Interviewer: A phenylalanine juts from a loop of the target, dihydroneopterin aldolase from Methanoculleus, beside a helix with small side chains along its face.

The target reads: MITDREKAAFEAGIKLGALYHQFVGTPISRETADSVETAIEQAVSLQPCVTDVRVRLNREMMVSNRFGYSELAGRMLDAEVTTRVGTAVCRARLHLQDDYPMMEIVETHETARDTDHR

The starting design, a 69-residue minibinder, reads: NKKKKKEKKFLKALKLILKIFIKTMKKAIKKSKDGDDDDELPSVLKKFIKKLKKIISFLIFFFKRDKKQ

The two are predicted to dock like this:
Amino acid sequence: MITDREKAAFEAGIKLGALYHQFVGTPISRETADSVETAIEQAVSLQPCVTDVRVRLNREMMVSNRFGYSELAGRMLDAEVTTRVGTAVCRARLHLQDDYPMMEIVETHETARDTDHR
Amino acid sequence: NKKKKKEKKFLKALKLILKIFIKTMKKAIKKSKDGDDDDELPSVLKKFIKKLKKIISFLIFFFKRDKKQ
């Protein structure tokens, strides 16, 4: 039997993977970085099971080419997605670790049920 | 209500993405003209459009799943 905890972790991993795959390569700049962060957060928040999204881009890695933009690289992303399935919550993160954009589960837990007491 | 909240998030994400791409395309075109002799501009614009299409398809996919009802 697949538990809600397993489902929440799976959803968190898929959302980080989708975020990475869909937005890497986006033409960005330091001028547009705030809008890019917000756009990704709004887009990921549309997805099922997502309860929270935080996205931060490393502006120091944004080196403009001669056309005035940089391509969003996975190394620039520091993103955190929280998912919920039933009472199970998973928080997962994409961030640069040892020169690699690592995706990992930060923590999981269960929340109290609203209707378990009188 | 939940359907209006999702529509609002969808429209906000779409608006921001279009703004980002339009602003960046305008800057790339301007800098190409300042350089006077740039064979790379068509390739750059083609990549922008291709990436924009992918992101829009991603947004539409999740918006449609909420669809109708």

How do they meet?

Designer: Two binder helices lie across the site, and the loop between them reaches that phenylalanine, target F67. All structures and binding effects here are computed, not measured.

Interviewer: The first trial changes the binder's D to Y at position 38 and V to W at 44.

Designer: Predicted affinity decreases sharply. The loop loses its salt bridge to target R66, and W44, in the second helix, touches target F67 but no longer Y69.

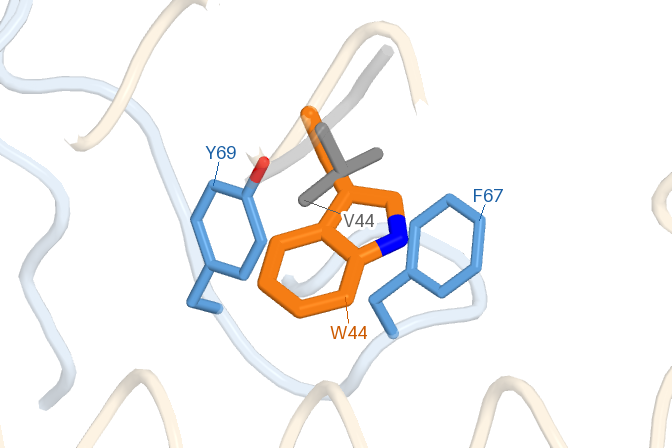
V to W at 44 beside target F67 and Y69, with the old side chain gray, the new orange and the target blue. Here and below, any dashes link polar atoms that lie close in one sampled model; the description keeps to bonds found in a majority of the models.

Interviewer: What about L to I at position 41 with V to A at 44?

Designer: That ranks far worse. Neither new residue holds a target contact. Valine may fit against the target's two rings better than either alanine or tryptophan.

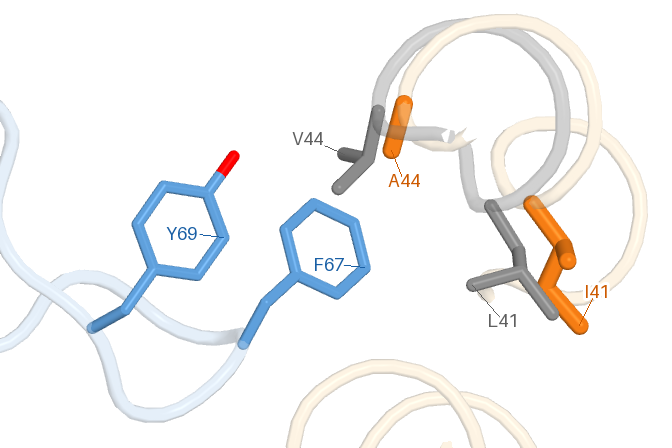
V to A at 44 and L to I at 41, near target F67 and Y69.

Interviewer: L to V at position 16, in the first helix, and F to I at 58, in the second?

Designer: They are predicted to impair binding. Both smaller side chains lose a contact: V16 with target T38, I58 with target A18.

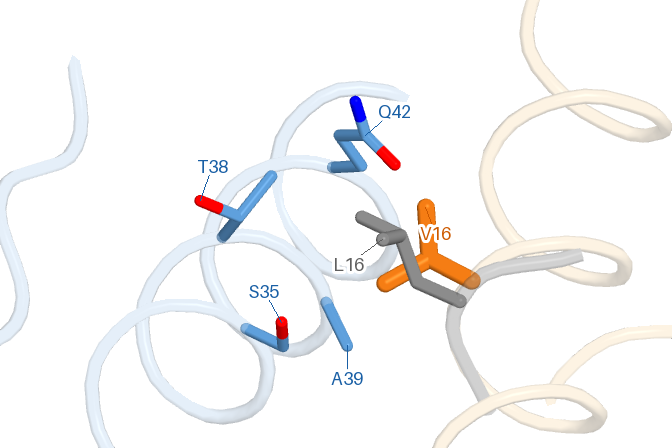
L to V at 16, with target S35, T38, A39 and Q42.

Interviewer: F to L at position 10 and F to I at 21?

Designer: The design ranks far worse, with no reliable placement on the target. These first-helix rings had covered target L46 and target T26 and P27, respectively.

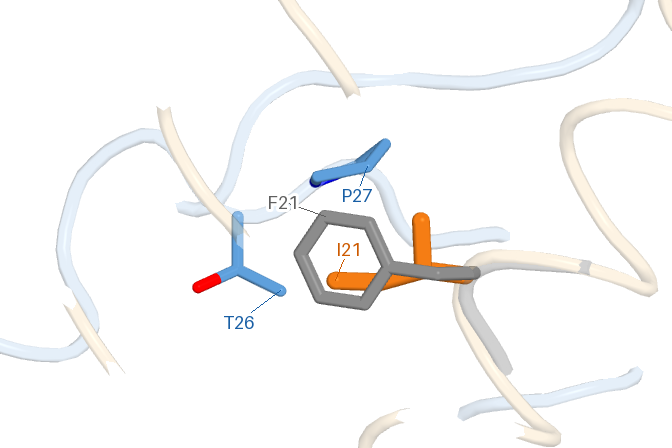
F to I at 21, with target T26 and P27.

Interviewer: K to R at position 6 and F to E at 21?

Designer: Predicted affinity decreases steeply. R6 keeps the hydrogen bond to target L46's backbone but loses the packing. E21 only grazes target T26 and P27, which probably prefer a nonpolar ring to a charge.

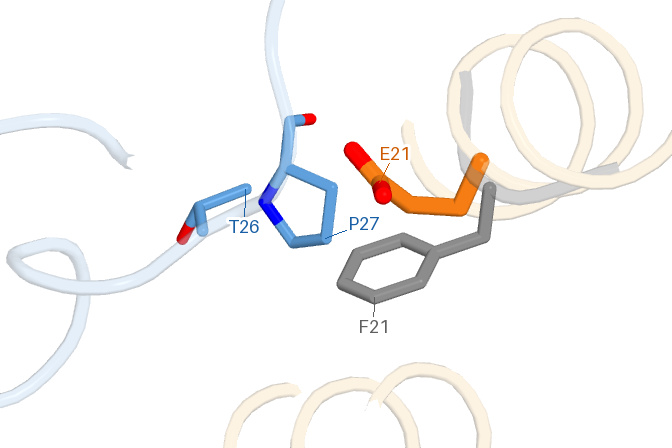
F to E at 21, with target T26 and P27.

Interviewer: A to V at position 13 and L to K at 16?

Designer: The ranking barely moves. V13 still meets target Q42 and A43, and K16 meets T38 and A39, perhaps because lysine's carbon stem can substitute for leucine.

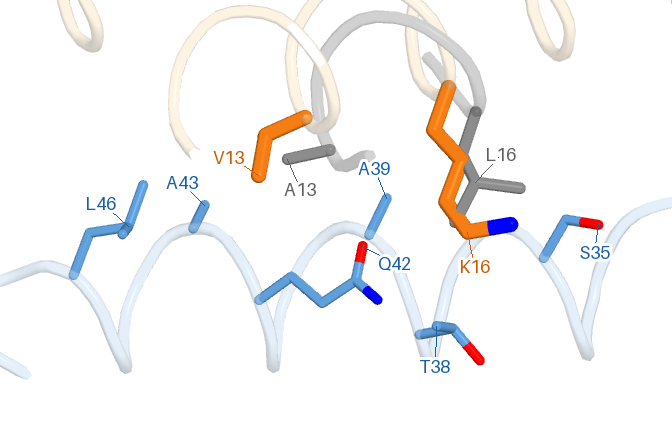
L to K at 16 and A to V at 13, along target T38, A39, Q42 and A43.

Interviewer: F to R at position 48 and K to L at 54?

Designer: They are predicted to impair binding severely, and no dependable complex emerges. K54 hardly touched the target, while F48 lay against target P27 and Y69, so I suspect the lost ring.

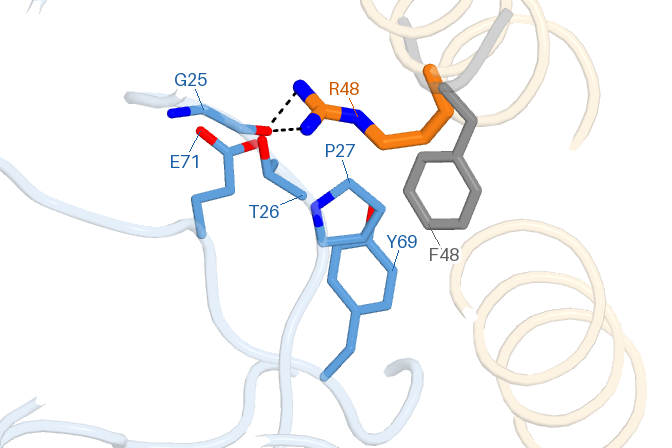
F to R at 48, near target P27, Y69 and E71.

Interviewer: A to F at position 13 and K to R at 23?

Designer: This ranks worse. R23, like lysine, just brushes target E31 and T32. F13 reaches target A39, but binder contacts with S45 and T32 disappear, suggesting that the ring displaces the helix.

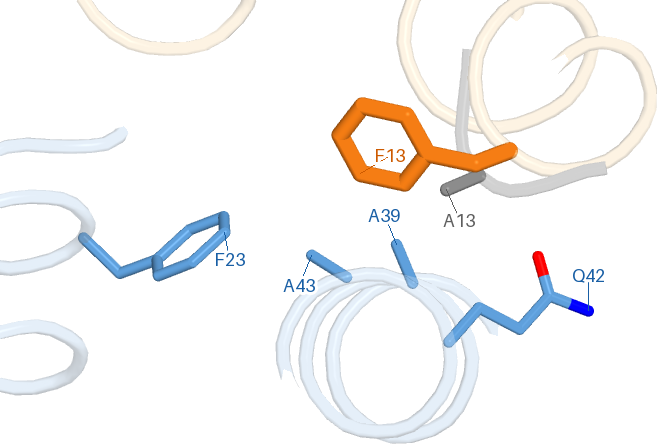
A to F at 13, with target F23, A39, Q42 and A43.

Interviewer: F to P at position 10 and K to M at 31?

Designer: Predicted affinity decreases. The positions still touch target L46 and F67, respectively, but binder A13 loses target A43. Proline lacks a backbone amide hydrogen and may distort the helix.

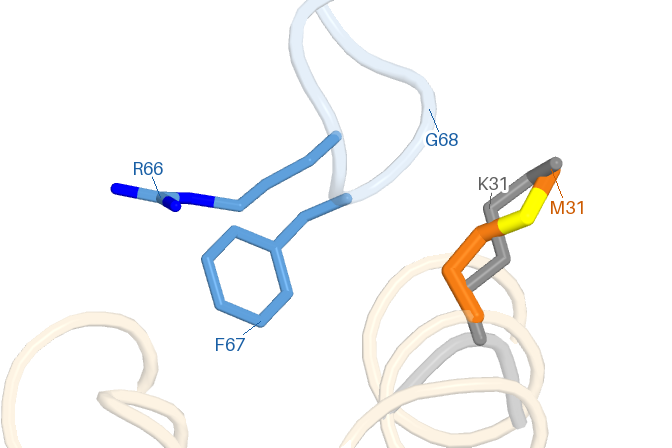
K to M at 31, with target R66, F67 and G68.

Interviewer: A to K at position 28 and D to P at 38?

Designer: The pair ranks far worse, leaving the binding arrangement uncertain. Both originals touched target F67. Lysine may crowd it, and proline cannot replace the salt bridge to target R66.

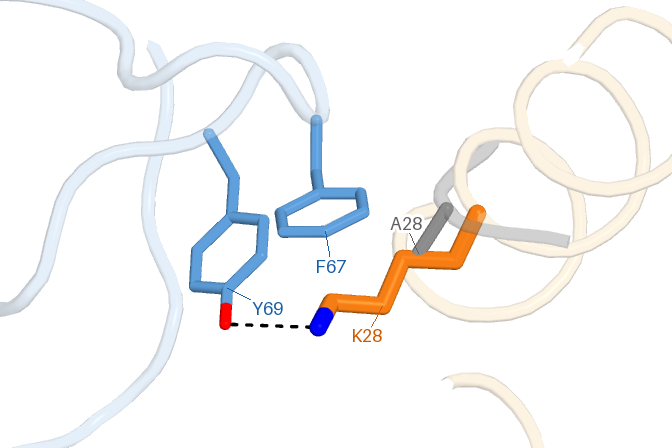
A to K at 28, with target F67 and Y69.

Interviewer: F to L at position 10 and K to M at 51?

Designer: That is predicted to impair binding. L10 still touches target L46. M51 preserves the packing but cannot donate lysine's hydrogen bonds to the backbone of target Q22 and V24, a plausible cost.

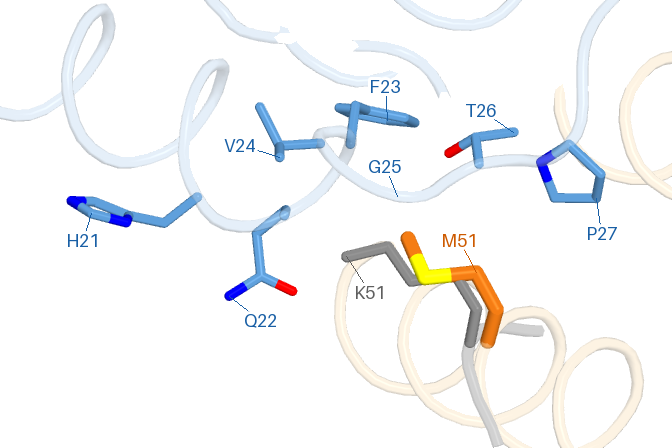
K to M at 51, beside target Q22 through T26.

Interviewer: I to V at position 20 and K to I at 23?

Designer: Predicted affinity increases, and this becomes the running best. V20 retains target T32, S35 and V36, while I23 rests on T32, which lysine only skimmed. Binder L16 and I17 gain target S35 and A39, so the first helix may sit more snugly.

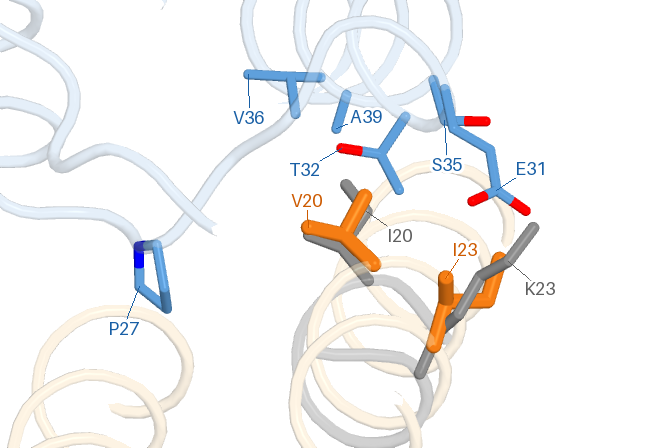
I to V at 20 and K to I at 23, near target T32, S35 and V36.

Interviewer: On that design, D to E at position 37 and I to L at 55?

Designer: It ranks about the same, so neither change stays. E37 gives up the loop's bridge to target R66, and L55 keeps target F23 but loses T26.

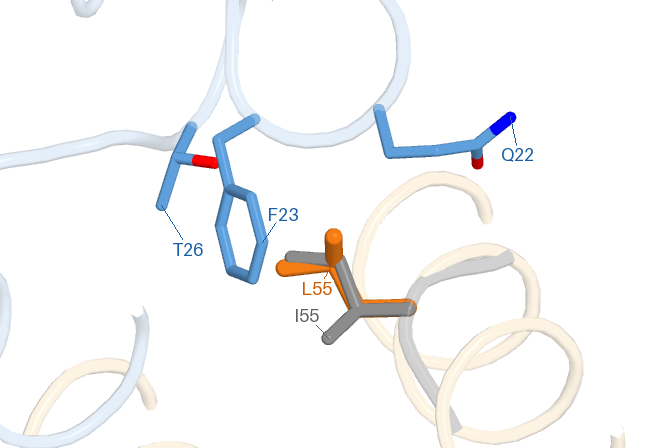
I to L at 55, with target Q22, F23 and T26.

Interviewer: L to V at position 16 and R to Q at 65?

Designer: The design ranks worse. V16 again misses target T38, and Q65 loses a faint touch on target P48. Valine's weaker preference for helices could also matter.

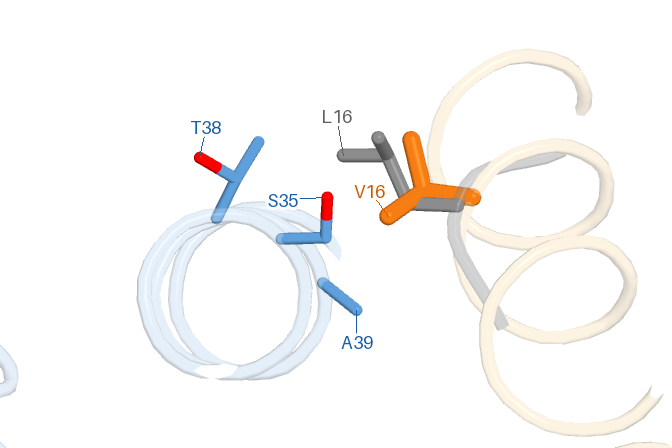
L to V at 16, with target S35, T38 and A39.

Interviewer: D to E at position 37 and F to N at 62?

Designer: Together they are predicted to improve binding, and both enter the running best. E37 has no lasting target contact. N62 still meets target Q47, and binder F58 now reaches it too. An amide may suit that polar neighbour, though neither change is tested alone.

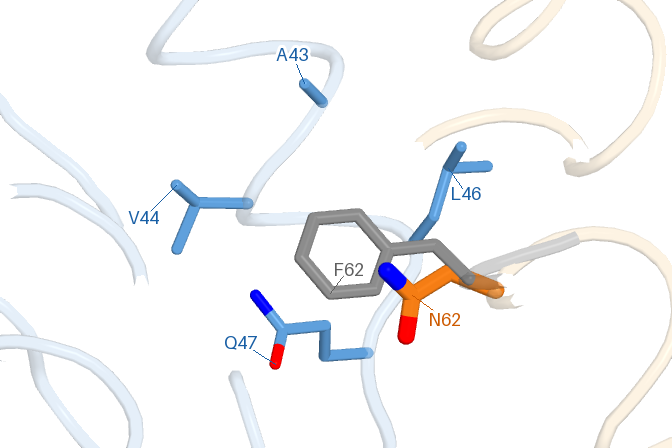
F to N at 62, near target L46 and Q47.

Interviewer: K to L at position 31 and S to N at 57?

Designer: Predicted affinity is essentially unchanged. L31 touches target F67 as lysine did, and position 57 stays off the interface. New binder contacts with F67 may offset the lost bridge from binder K27 to target E31.

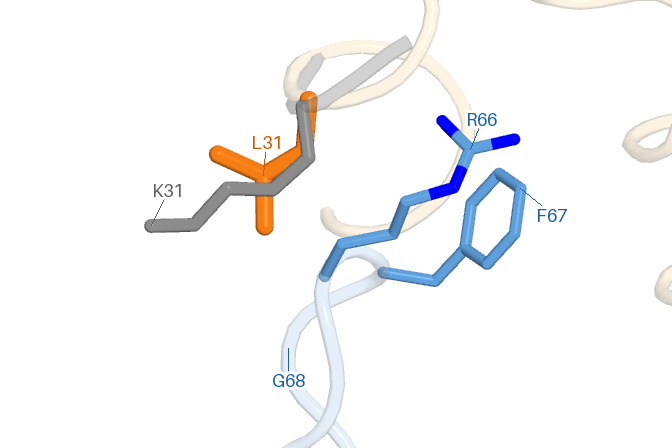
K to L at 31, with target R66, F67 and G68.

Interviewer: L to I at position 14, again with K to L at 31?

Designer: It ranks level with the running best. Position 14 makes no steady contact either way, and target F67 seems to accept either lysine's stem or leucine.

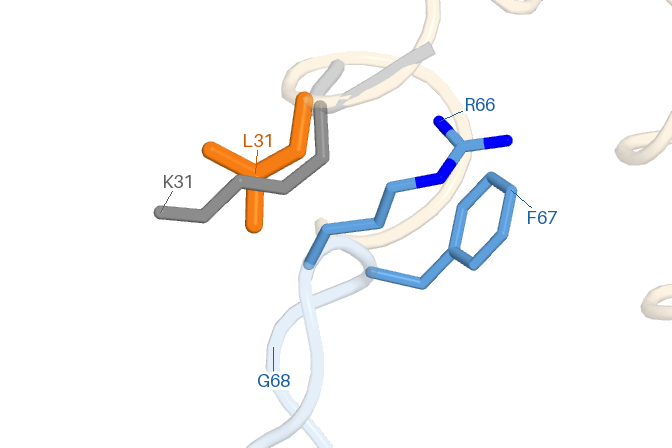
K to L at 31, beside target F67.

Interviewer: L to A at position 16 and K to L at 67?

Designer: Binding is predicted to hold steady. Binder position 67 stays clear of the target. A16 loses target S35 but keeps T38 and A39, so size alone cannot explain the valine results.

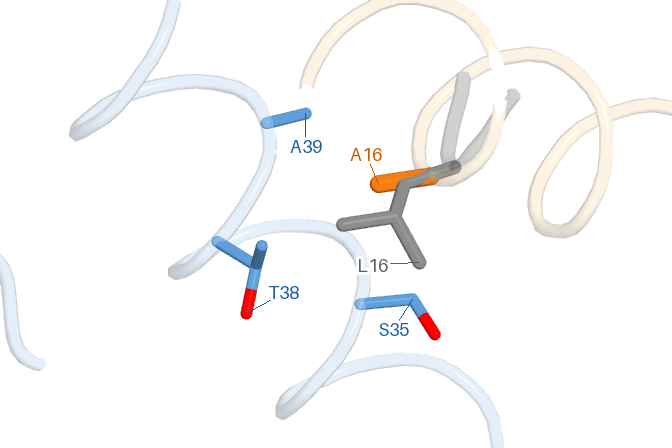
L to A at 16, with target S35, T38 and A39.

Interviewer: Which design is best overall?

Designer: The one carrying V20, I23, E37 and N62. It ranks better than the start, with a confidently predicted interface.

Its sequence is: NKKKKKEKKFLKALKLILKVFIITMKKAIKKSKDGDEDDELPSVLKKFIKKLKKIISFLIFNFKRDKKQ

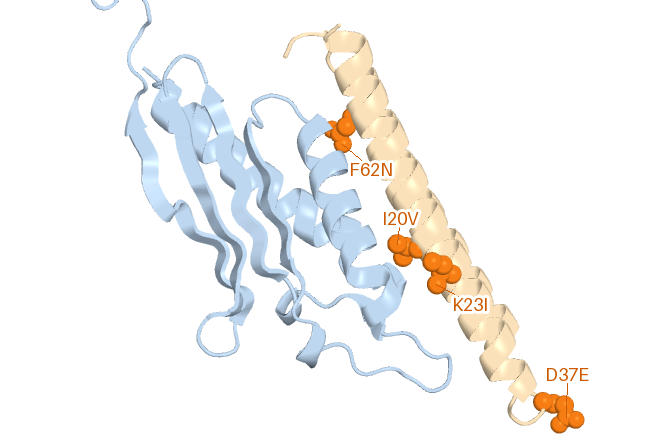
The final complex, with target pale blue, binder pale orange and changed side chains as orange spheres.

Interviewer: What does this target want from a binder?

Designer: Paired changes make individual credit tentative, but the predictions favor aromatic binder residues at 21 and 48 around target P27, and small ones at 28 and 44, alanine and valine, against F67. They favor keeping binder K51 for backbone hydrogen bonds and loop acidity near target R66. Along the target helix, they favor a small side chain at binder 13, valine at 20 and isoleucine at 23, with asparagine at 62 beside target Q47.

Binder positions 16 and 31 allow some variety. The predictions argue against valine at 16, proline at 10 or 38, bulk at 13, 28 or 44, alanine at 44, and charges replacing the rings at 21 and 48.